# Mutating a helical minibinder against V-type ATP synthase subunit F

The starting design is a 65-residue minibinder that lays two helices against a largely nonpolar surface of its target, a bacterial V-type ATP synthase subunit F. Every structure and outcome here is computed, and none is measured.

Target sequence: MKASRPRKFANACEIIIRKLSVMKIAIIGNPNSIKAFIALGVETFPIITREEGVDVLERIAKRDDLAAVFITENWAEELREALVMLESRALPAVVAIPSQLGPTGEGMRRLKRIVEQAVGSDILQT

Starting binder: PSPKEDKVLEPMTENYATYIVVSRMLRELGDGPGIQALLKSLKKHYEERQAALQKKLDAVRAAEA

This is the structural model for those sequences.
């Protein structure tokens, strides 16, 4: 009755590590949110519509060369149902990231405040 | 360990290995703010998954005690 190490855990790690050594990383999000990653060698999937997002996720589901897929939080929520097709798999890791790099309207609010301070009232028209 | 414990321990082990290797892959791409943001989100992702699996493991162990 020799106690042996649990081989199934060691085998699972070994399989994952070997697969990952030749794999790629992808990122999904609005173009402005992910453009900084193009130069870093991350495969980017810019999307603007839900339909584009579903198409991208379907293509990703057919691939076997992705270790991780990063997706901005807004699209992770919008595409929650489509993401189910990836949930049963050990790979790729599907990881939500903040979309804080995209436009938030902060520039327009700042401009409006500057004008209001200069003239003492909101005189901007549509 | 029981078969029910193994069903929880196996994905916990796989998650840790995946986290370590993907973290290494990201660091090989660079160390700027973009890569650091991905590493932060990756770490949070796996911390949450491991915590959920730890709760499941604790429940299995309590039921079998």
């Amino acid at each position: 009755m020799k106690a042996s190490r649990p081989r199934k855990f060691a085998n699972a790690c070994e399989i994952i590590i070997r697969k990952l050594s030749v794999m790629k990383i992808a990122i999904i999000g609005n173009p402005n949110s992910i453009k900084a990653f193009i130069a870093l060698g991350v495969e980017t999937f810019p999307i603007i519509t839900r339909e584009e997002g579903v198409d991208v996720l379907e293509r990703i589901a057919k691939r076997d060369d992705l270790a991780a897929v990063f997706i901005t939080e807004n699209w992770a929520e919008e595409l929650r149902e489509a993401l189910v097709m990836l949930e049963s798999r050990a790979l790729p890791a599907v990881v939500a990231i903040p979309s804080q790099l995209g436009p938030t309207g902060e520039g327009m609010r700042r401009l409006k405040r500057i004008v209001e301070q200069a003239v003492g009232s909101d005189i901007l028209q549509t | 360990p029981s078969p029910k414990e193994d069903k929880v321990l196996e994905p916990m082990t796989e998650n840790y290995a995946t986290y370590i290797v993907v973290s290494r892959m990201l660091r090989e791409l660079g160390d700027g703010p973009g890569i650091q943001a991905l590493l932060k989100s990756l770490k949070k992702h796996y911390e949450e998954r491991q915590a959920a699996l730890q709760k499941k493991l604790d429940a299995v162990r309590a039921a079998e005690a």

The binder's first helix begins beside the target's Phe9, with binder Asp6 forming a salt bridge to target Lys8. It then runs along the target helix bearing Cys13, Ile16, Ile17 and Leu20 and reaches Ile25 on a strand. The second helix covers the target's helical residues Phe37 and Leu40 and its strand residues Phe70, Ala93, Val95 and Ile97.

Each mutant is made from, and compared with, the best design so far, called the reference.

## 1. What does M25K do in the first helix?

Result: The modelled interface improves, and M25K joins the reference. The binder's Met25 rests against target Lys24 and Ile25. Lysine keeps the Ile25 contact, leans on Ser21 and hydrogen-bonds to the backbone of Ser21 and Met23, where the target helix gives way to a loop.

A helix end exposes carbonyl oxygens that suit an amino group, which probably explains the gain. It comes even though binder Asp6 loses its salt bridge and binder Leu9 leaves target Phe9.

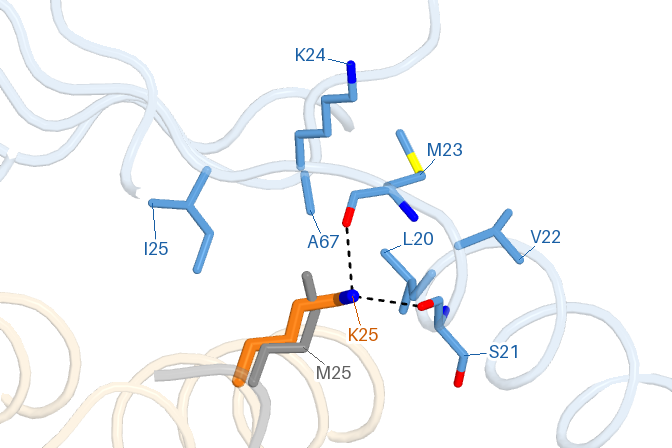
M25K beside target Ser21, Met23 and Ile25, with the old side chain in gray, the new one in orange and target residues in blue. The close-ups each come from a single predicted structure, whose polar contacts are dashed; the text goes by what most predictions agree on, which may be fewer bonds.

## 2. How does H45Y fare in the second helix?

Result: Computed binding stays about level, so the reference keeps His45. Histidine touches target Val95, while the larger tyrosine spreads across Ala93, Val94 and Val95. Elsewhere, binder Ala37 loses contact with target Leu101, which may offset the wider coverage.

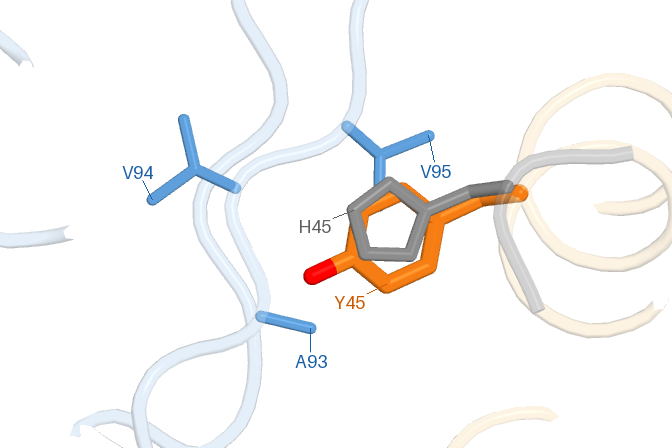
H45Y next to target Ala93, Val94 and Val95.

## 3. What happens with L38K?

Result: Predicted affinity decreases sharply, and the mutation is dropped. Leu38, on the binder's second helix, nestles among target Phe37, Phe70 and Ile97. With lysine there, the binder cannot be placed reliably. The likely cause is the cost of burying a charge among hydrophobic side chains.

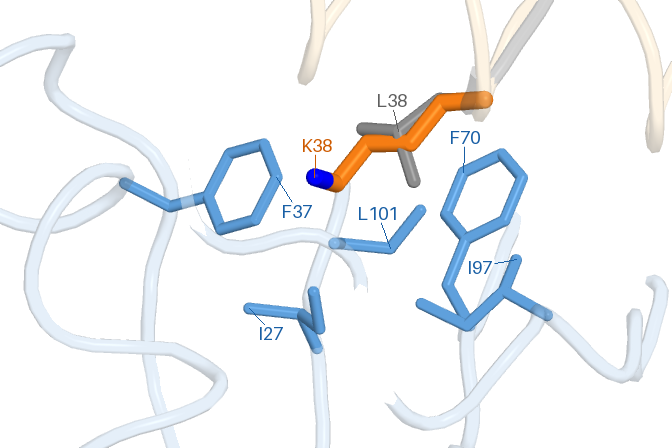
L38K laid onto the reference pose, among target Ile27, Phe37, Phe70 and Ile97.

## 4. What is the effect of E14P?

Result: The calculation strongly disfavors it. The binder's Glu14 only grazes target Ile16 and Ala90, and proline makes no consistent contact, although binder Met12 now meets target Cys13. So little contact is lost that the backbone is the likelier problem: proline lacks the amide hydrogen that a helix relies on and may distort the first helix.

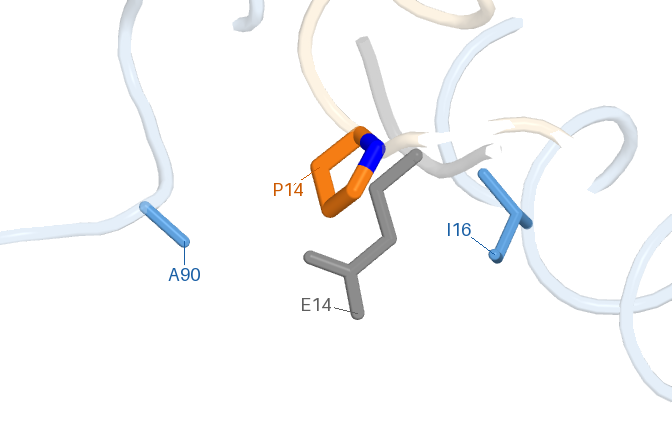
E14P near target Ile16 and Ala90.

## 5. How does the interface respond to V21D?

Result: The modelled interface deteriorates badly. Val21, on the binder's first helix, sits against target Ile17 and Leu20, and aspartate holds on to Leu20 alone. The binder shifts, and its Val22 parts from target Ala68. A carboxylate is probably a poor match for this oily helix face.

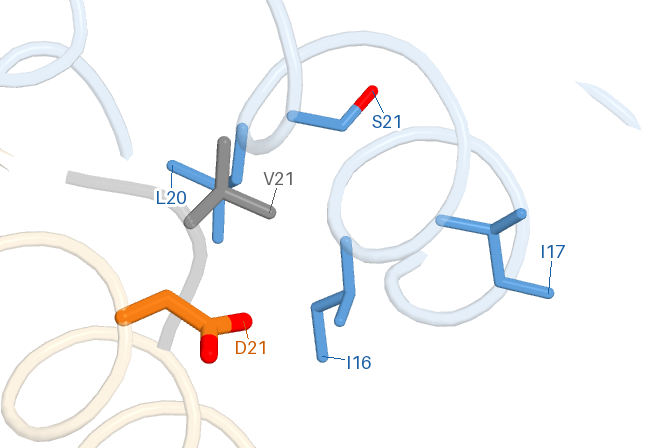
V21D facing target Ile16, Ile17, Leu20 and Ser21.

## 6. What about the opposite charge, V21K?

Result: Computed binding goes down steeply here too. Lysine likewise keeps target Leu20 and loses Ile17, and the binder moves, bringing its Val22 against target Ala67. Charge of either sign appears unwelcome at this spot.

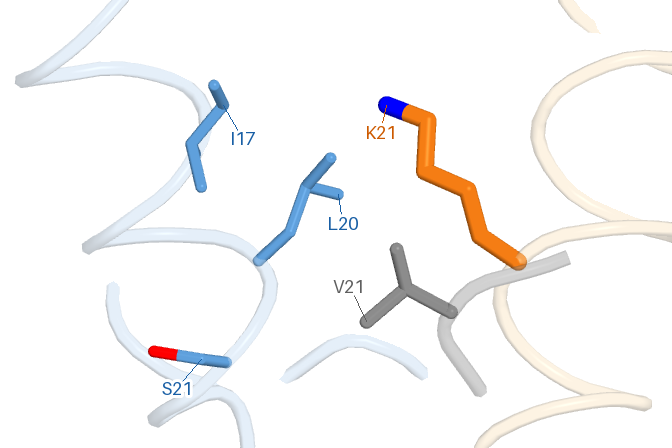
V21K alongside target Ile17, Leu20 and Ser21.

## 7. Where does H45M leave the design?

Result: Predicted affinity is essentially unchanged, and the reference stands. Methionine lies against target Val95 as histidine does, while binder Ala37 loses target Leu101. With histidine, tyrosine and methionine performing alike, binder position 45 looks tolerant.

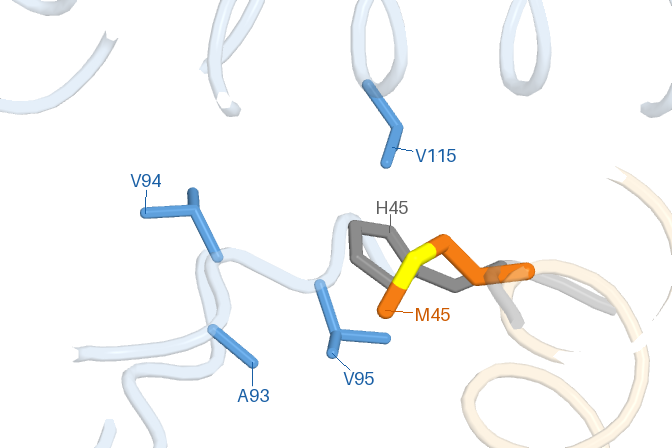
H45M with target Ala93, Val94, Val95 and Val115, the old binder laid onto the new pose.

## 8. What comes of V21L?

Result: This mutation is predicted to diminish binding greatly, so Val21 stays. Leucine touches target Ile17 and Leu20 just as valine does, so the contacts do not explain the drop. One possibility is that the site needs valine's compact, branched shape as well as its nonpolar character.

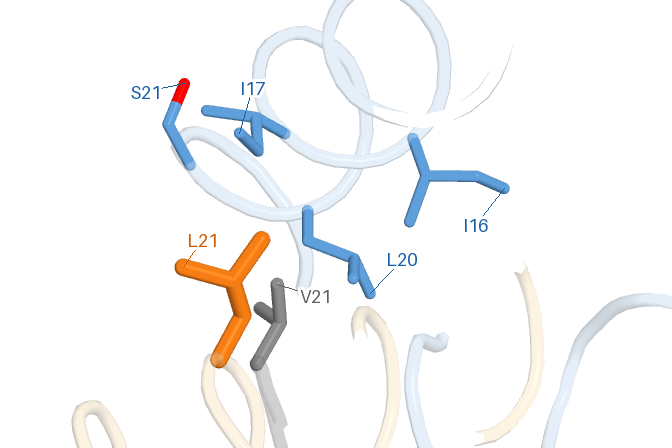
V21L against target Ile16, Ile17, Leu20 and Ser21.

## 9. How does L42Q play out?

Result: Predicted affinity decreases by a wide margin. Leu42, on the binder's second helix, lies against target Phe70, and glutamine still reaches that ring. Binder Val22 gains target Ala67, while binder Ala37 loses target Leu101. A polar amide is presumably a poorer partner for the ring than leucine's hydrocarbon.

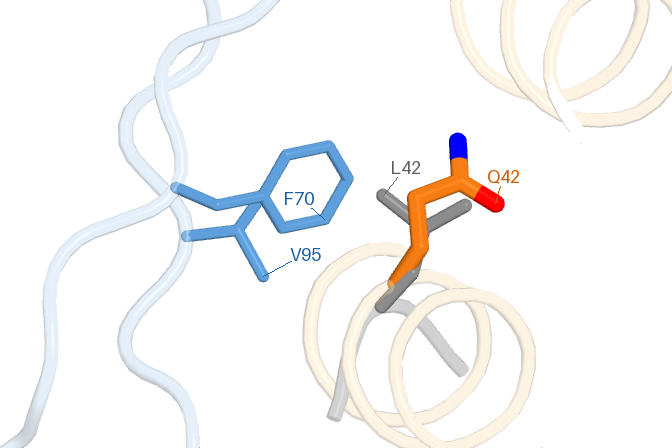
L42Q beside target Phe70 and Val95.

## 10. And L42E at the same position?

Result: Computed binding goes down, and the reference retains Leu42. Glutamate also touches target Phe70, with the same changes elsewhere as glutamine. Both mutants suggest a preference for a nonpolar side chain, though the contacts do not show why the charged one costs less.

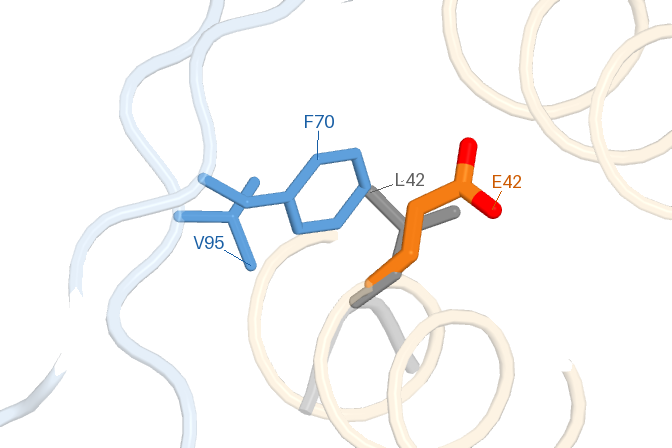
L42E beside target Phe70 and Val95.

## 11. What does K25L change?

Result: The modelled interface deteriorates markedly. Leucine keeps target Ile25 but gives up the Ser21 contact and the hydrogen bonds to the Ser21 and Met23 backbone. Binder Asp6 regains its salt bridge and binder Val22 meets target Ala67, yet these do not compensate. Since both methionine and leucine trail lysine, its amino group is probably what matters.

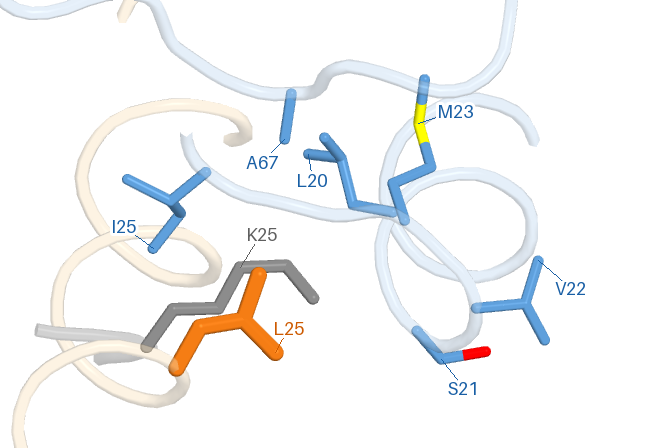
K25L near target Ser21, Met23, Ile25 and Ala67.

## 12. What follows from L26G?

Result: It is heavily disfavored by the calculation. Leu26, on the binder's first helix, spans target Ile25 and Phe70, and glycine has no side chain to do the same. Binder Thr13 picks up target Phe9, but binder Ala37 and Leu38 lose target Leu101 and Ile97, respectively. Glycine may both leave a cavity and loosen the helix.

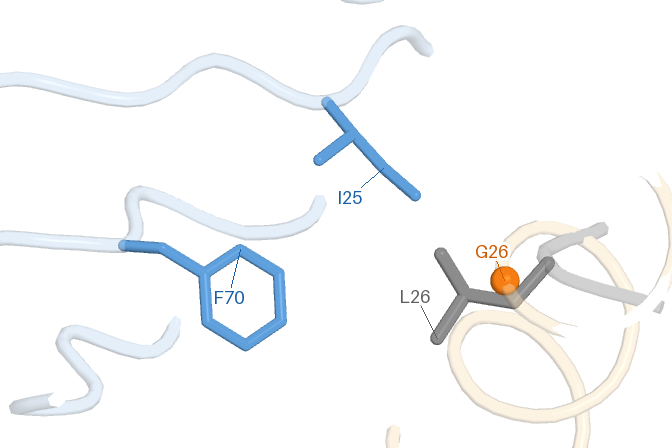
L26G next to target Ile25 and Phe70.

## 13. How does I35Y compare with the reference?

Result: Computed binding falls a long way. Tyrosine preserves the contact that Ile35, on the binder's second helix, makes with target Leu40. Binder Val22 gains target Ala67 and binder Ala37 loses target Leu101, but such small changes hardly explain the outcome. The ring may be too bulky here.

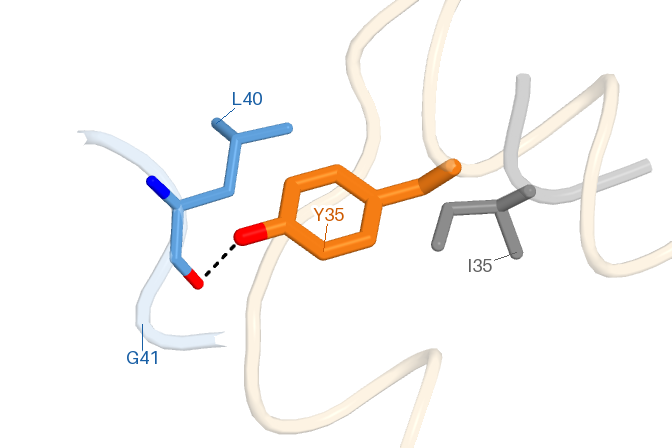
I35Y by target Leu40 and Gly41.

## 14. What does the calculation make of L38Y?

Result: The mutation is predicted to diminish binding and is not kept. Tyrosine retains target Phe37 and Ile97 but trades Phe70 for Ile27. Neighboring contacts rearrange too: binder Leu26 loses target Ile25, and binder Leu29 replaces Ile35 against target Leu40. The pocket seems to admit the ring only by disturbing the fit around it.

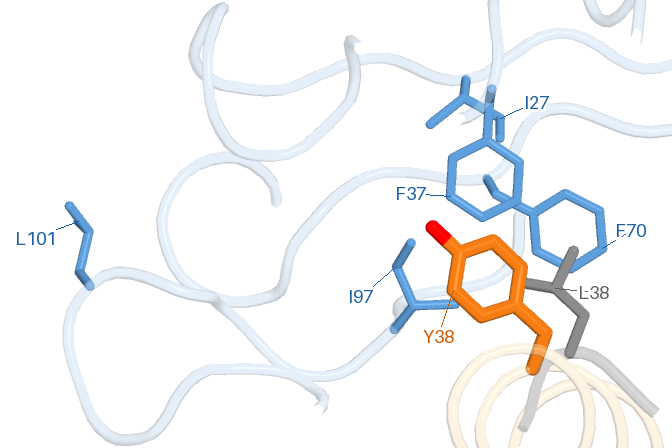
L38Y among target Ile27, Phe37, Phe70 and Ile97.

## 15. What happens with E14Y?

Result: Predicted affinity increases, and E14Y joins M25K in the reference. Where glutamate only brushes target Ile16 and Ala90, tyrosine settles against both and reaches Leu91. Binder Thr13 and Tyr16 also gain target Phe9 and Cys13, respectively, while binder Ala37 loses target Leu101.

The ring probably fills a nonpolar gap between the target's helix and the loop bearing Ala90 and Leu91. Unlike proline, tyrosine also leaves helical hydrogen bonding available.

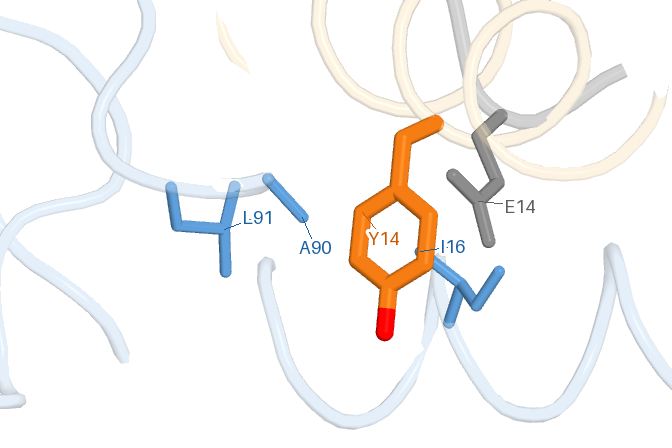
E14Y with target Ile16, Ala90 and Leu91.

## 16. What is the effect of L38R?

Result: The modelled interface deteriorates severely, so Leu38 remains. In the current reference, this leucine is surrounded by target Ile27, Phe37, Phe70 and Ile97. Arginine, like lysine, leaves the prediction without a dependable binding arrangement, again suggesting that the pocket cannot accommodate a positive charge.

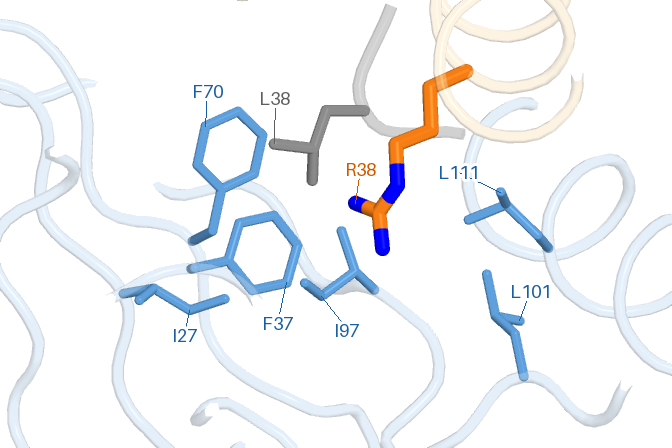
L38R with target Ile27, Phe37, Phe70 and Ile97.

## 17. How does T18I fare in the first helix?

Result: The calculation has no clear preference, and the reference keeps Thr18. Threonine skims target Leu20, Ala67, Leu91 and Ala93, whereas isoleucine sits more firmly against all but Ala67. Binder Leu26 also gains target Phe70.

Losses elsewhere may cancel these gains. Binder Lys25 and Leu38 lose target Ile25 and Ile27, respectively, and binder His45 loses a hydrogen bond to the target's Val94 backbone.

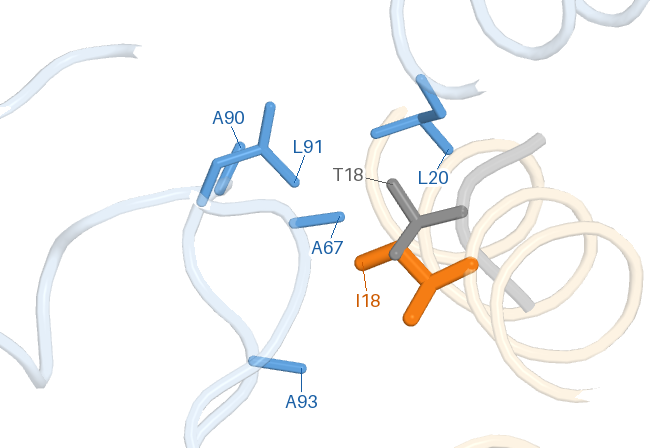
T18I near target Leu20, Ala67, Leu91 and Ala93.

## The best design and what the target wants

The best design carries M25K and E14Y. It is predicted to bind far better than the starting design, and its interface is modelled with confidence.

Final binder: PSPKEDKVLEPMTYNYATYIVVSRKLRELGDGPGIQALLKSLKKHYEERQAALQKKLDAVRAAEA

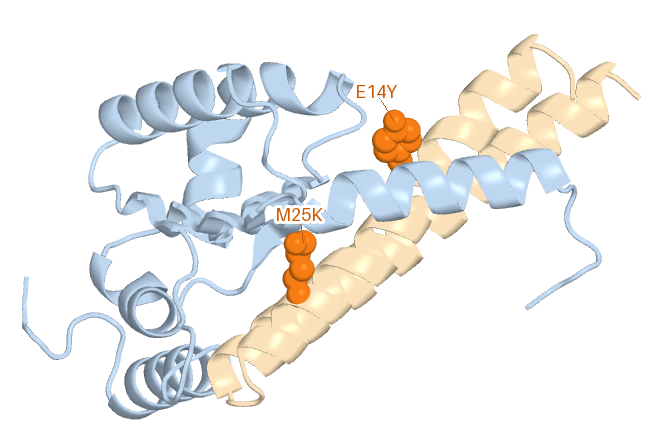
The final complex, with the target in pale blue, the binder in pale orange and the binder's Tyr14 and Lys25 side chains as orange spheres.

The predictions favor a closely fitted hydrophobic core. On the binder's first helix, that means a compact Val21 against target Ile17 and Leu20, and Leu26 against target Ile25. On the second, it means aliphatic side chains: Ile35 on target Leu40, Leu42 on target Phe70, and Leu38 in the pocket formed by target Ile27, Phe37, Phe70 and Ile97.

Around that core, they favor a tyrosine at binder position 14 to span the target's helix and loop, and a lysine at 25 to hydrogen-bond to the backbone at the target helix's end. Binder positions 18 and 45 tolerate the substitutions tried, with no computed gain.

The changes to avoid, by these calculations, are charge at 21, positive charge at 38, polar side chains at 42, proline at 14, glycine at 26 and a purely nonpolar residue at 25. Extra bulk at 21, 35 or 38 is also disfavored, even when the larger side chain still touches the target.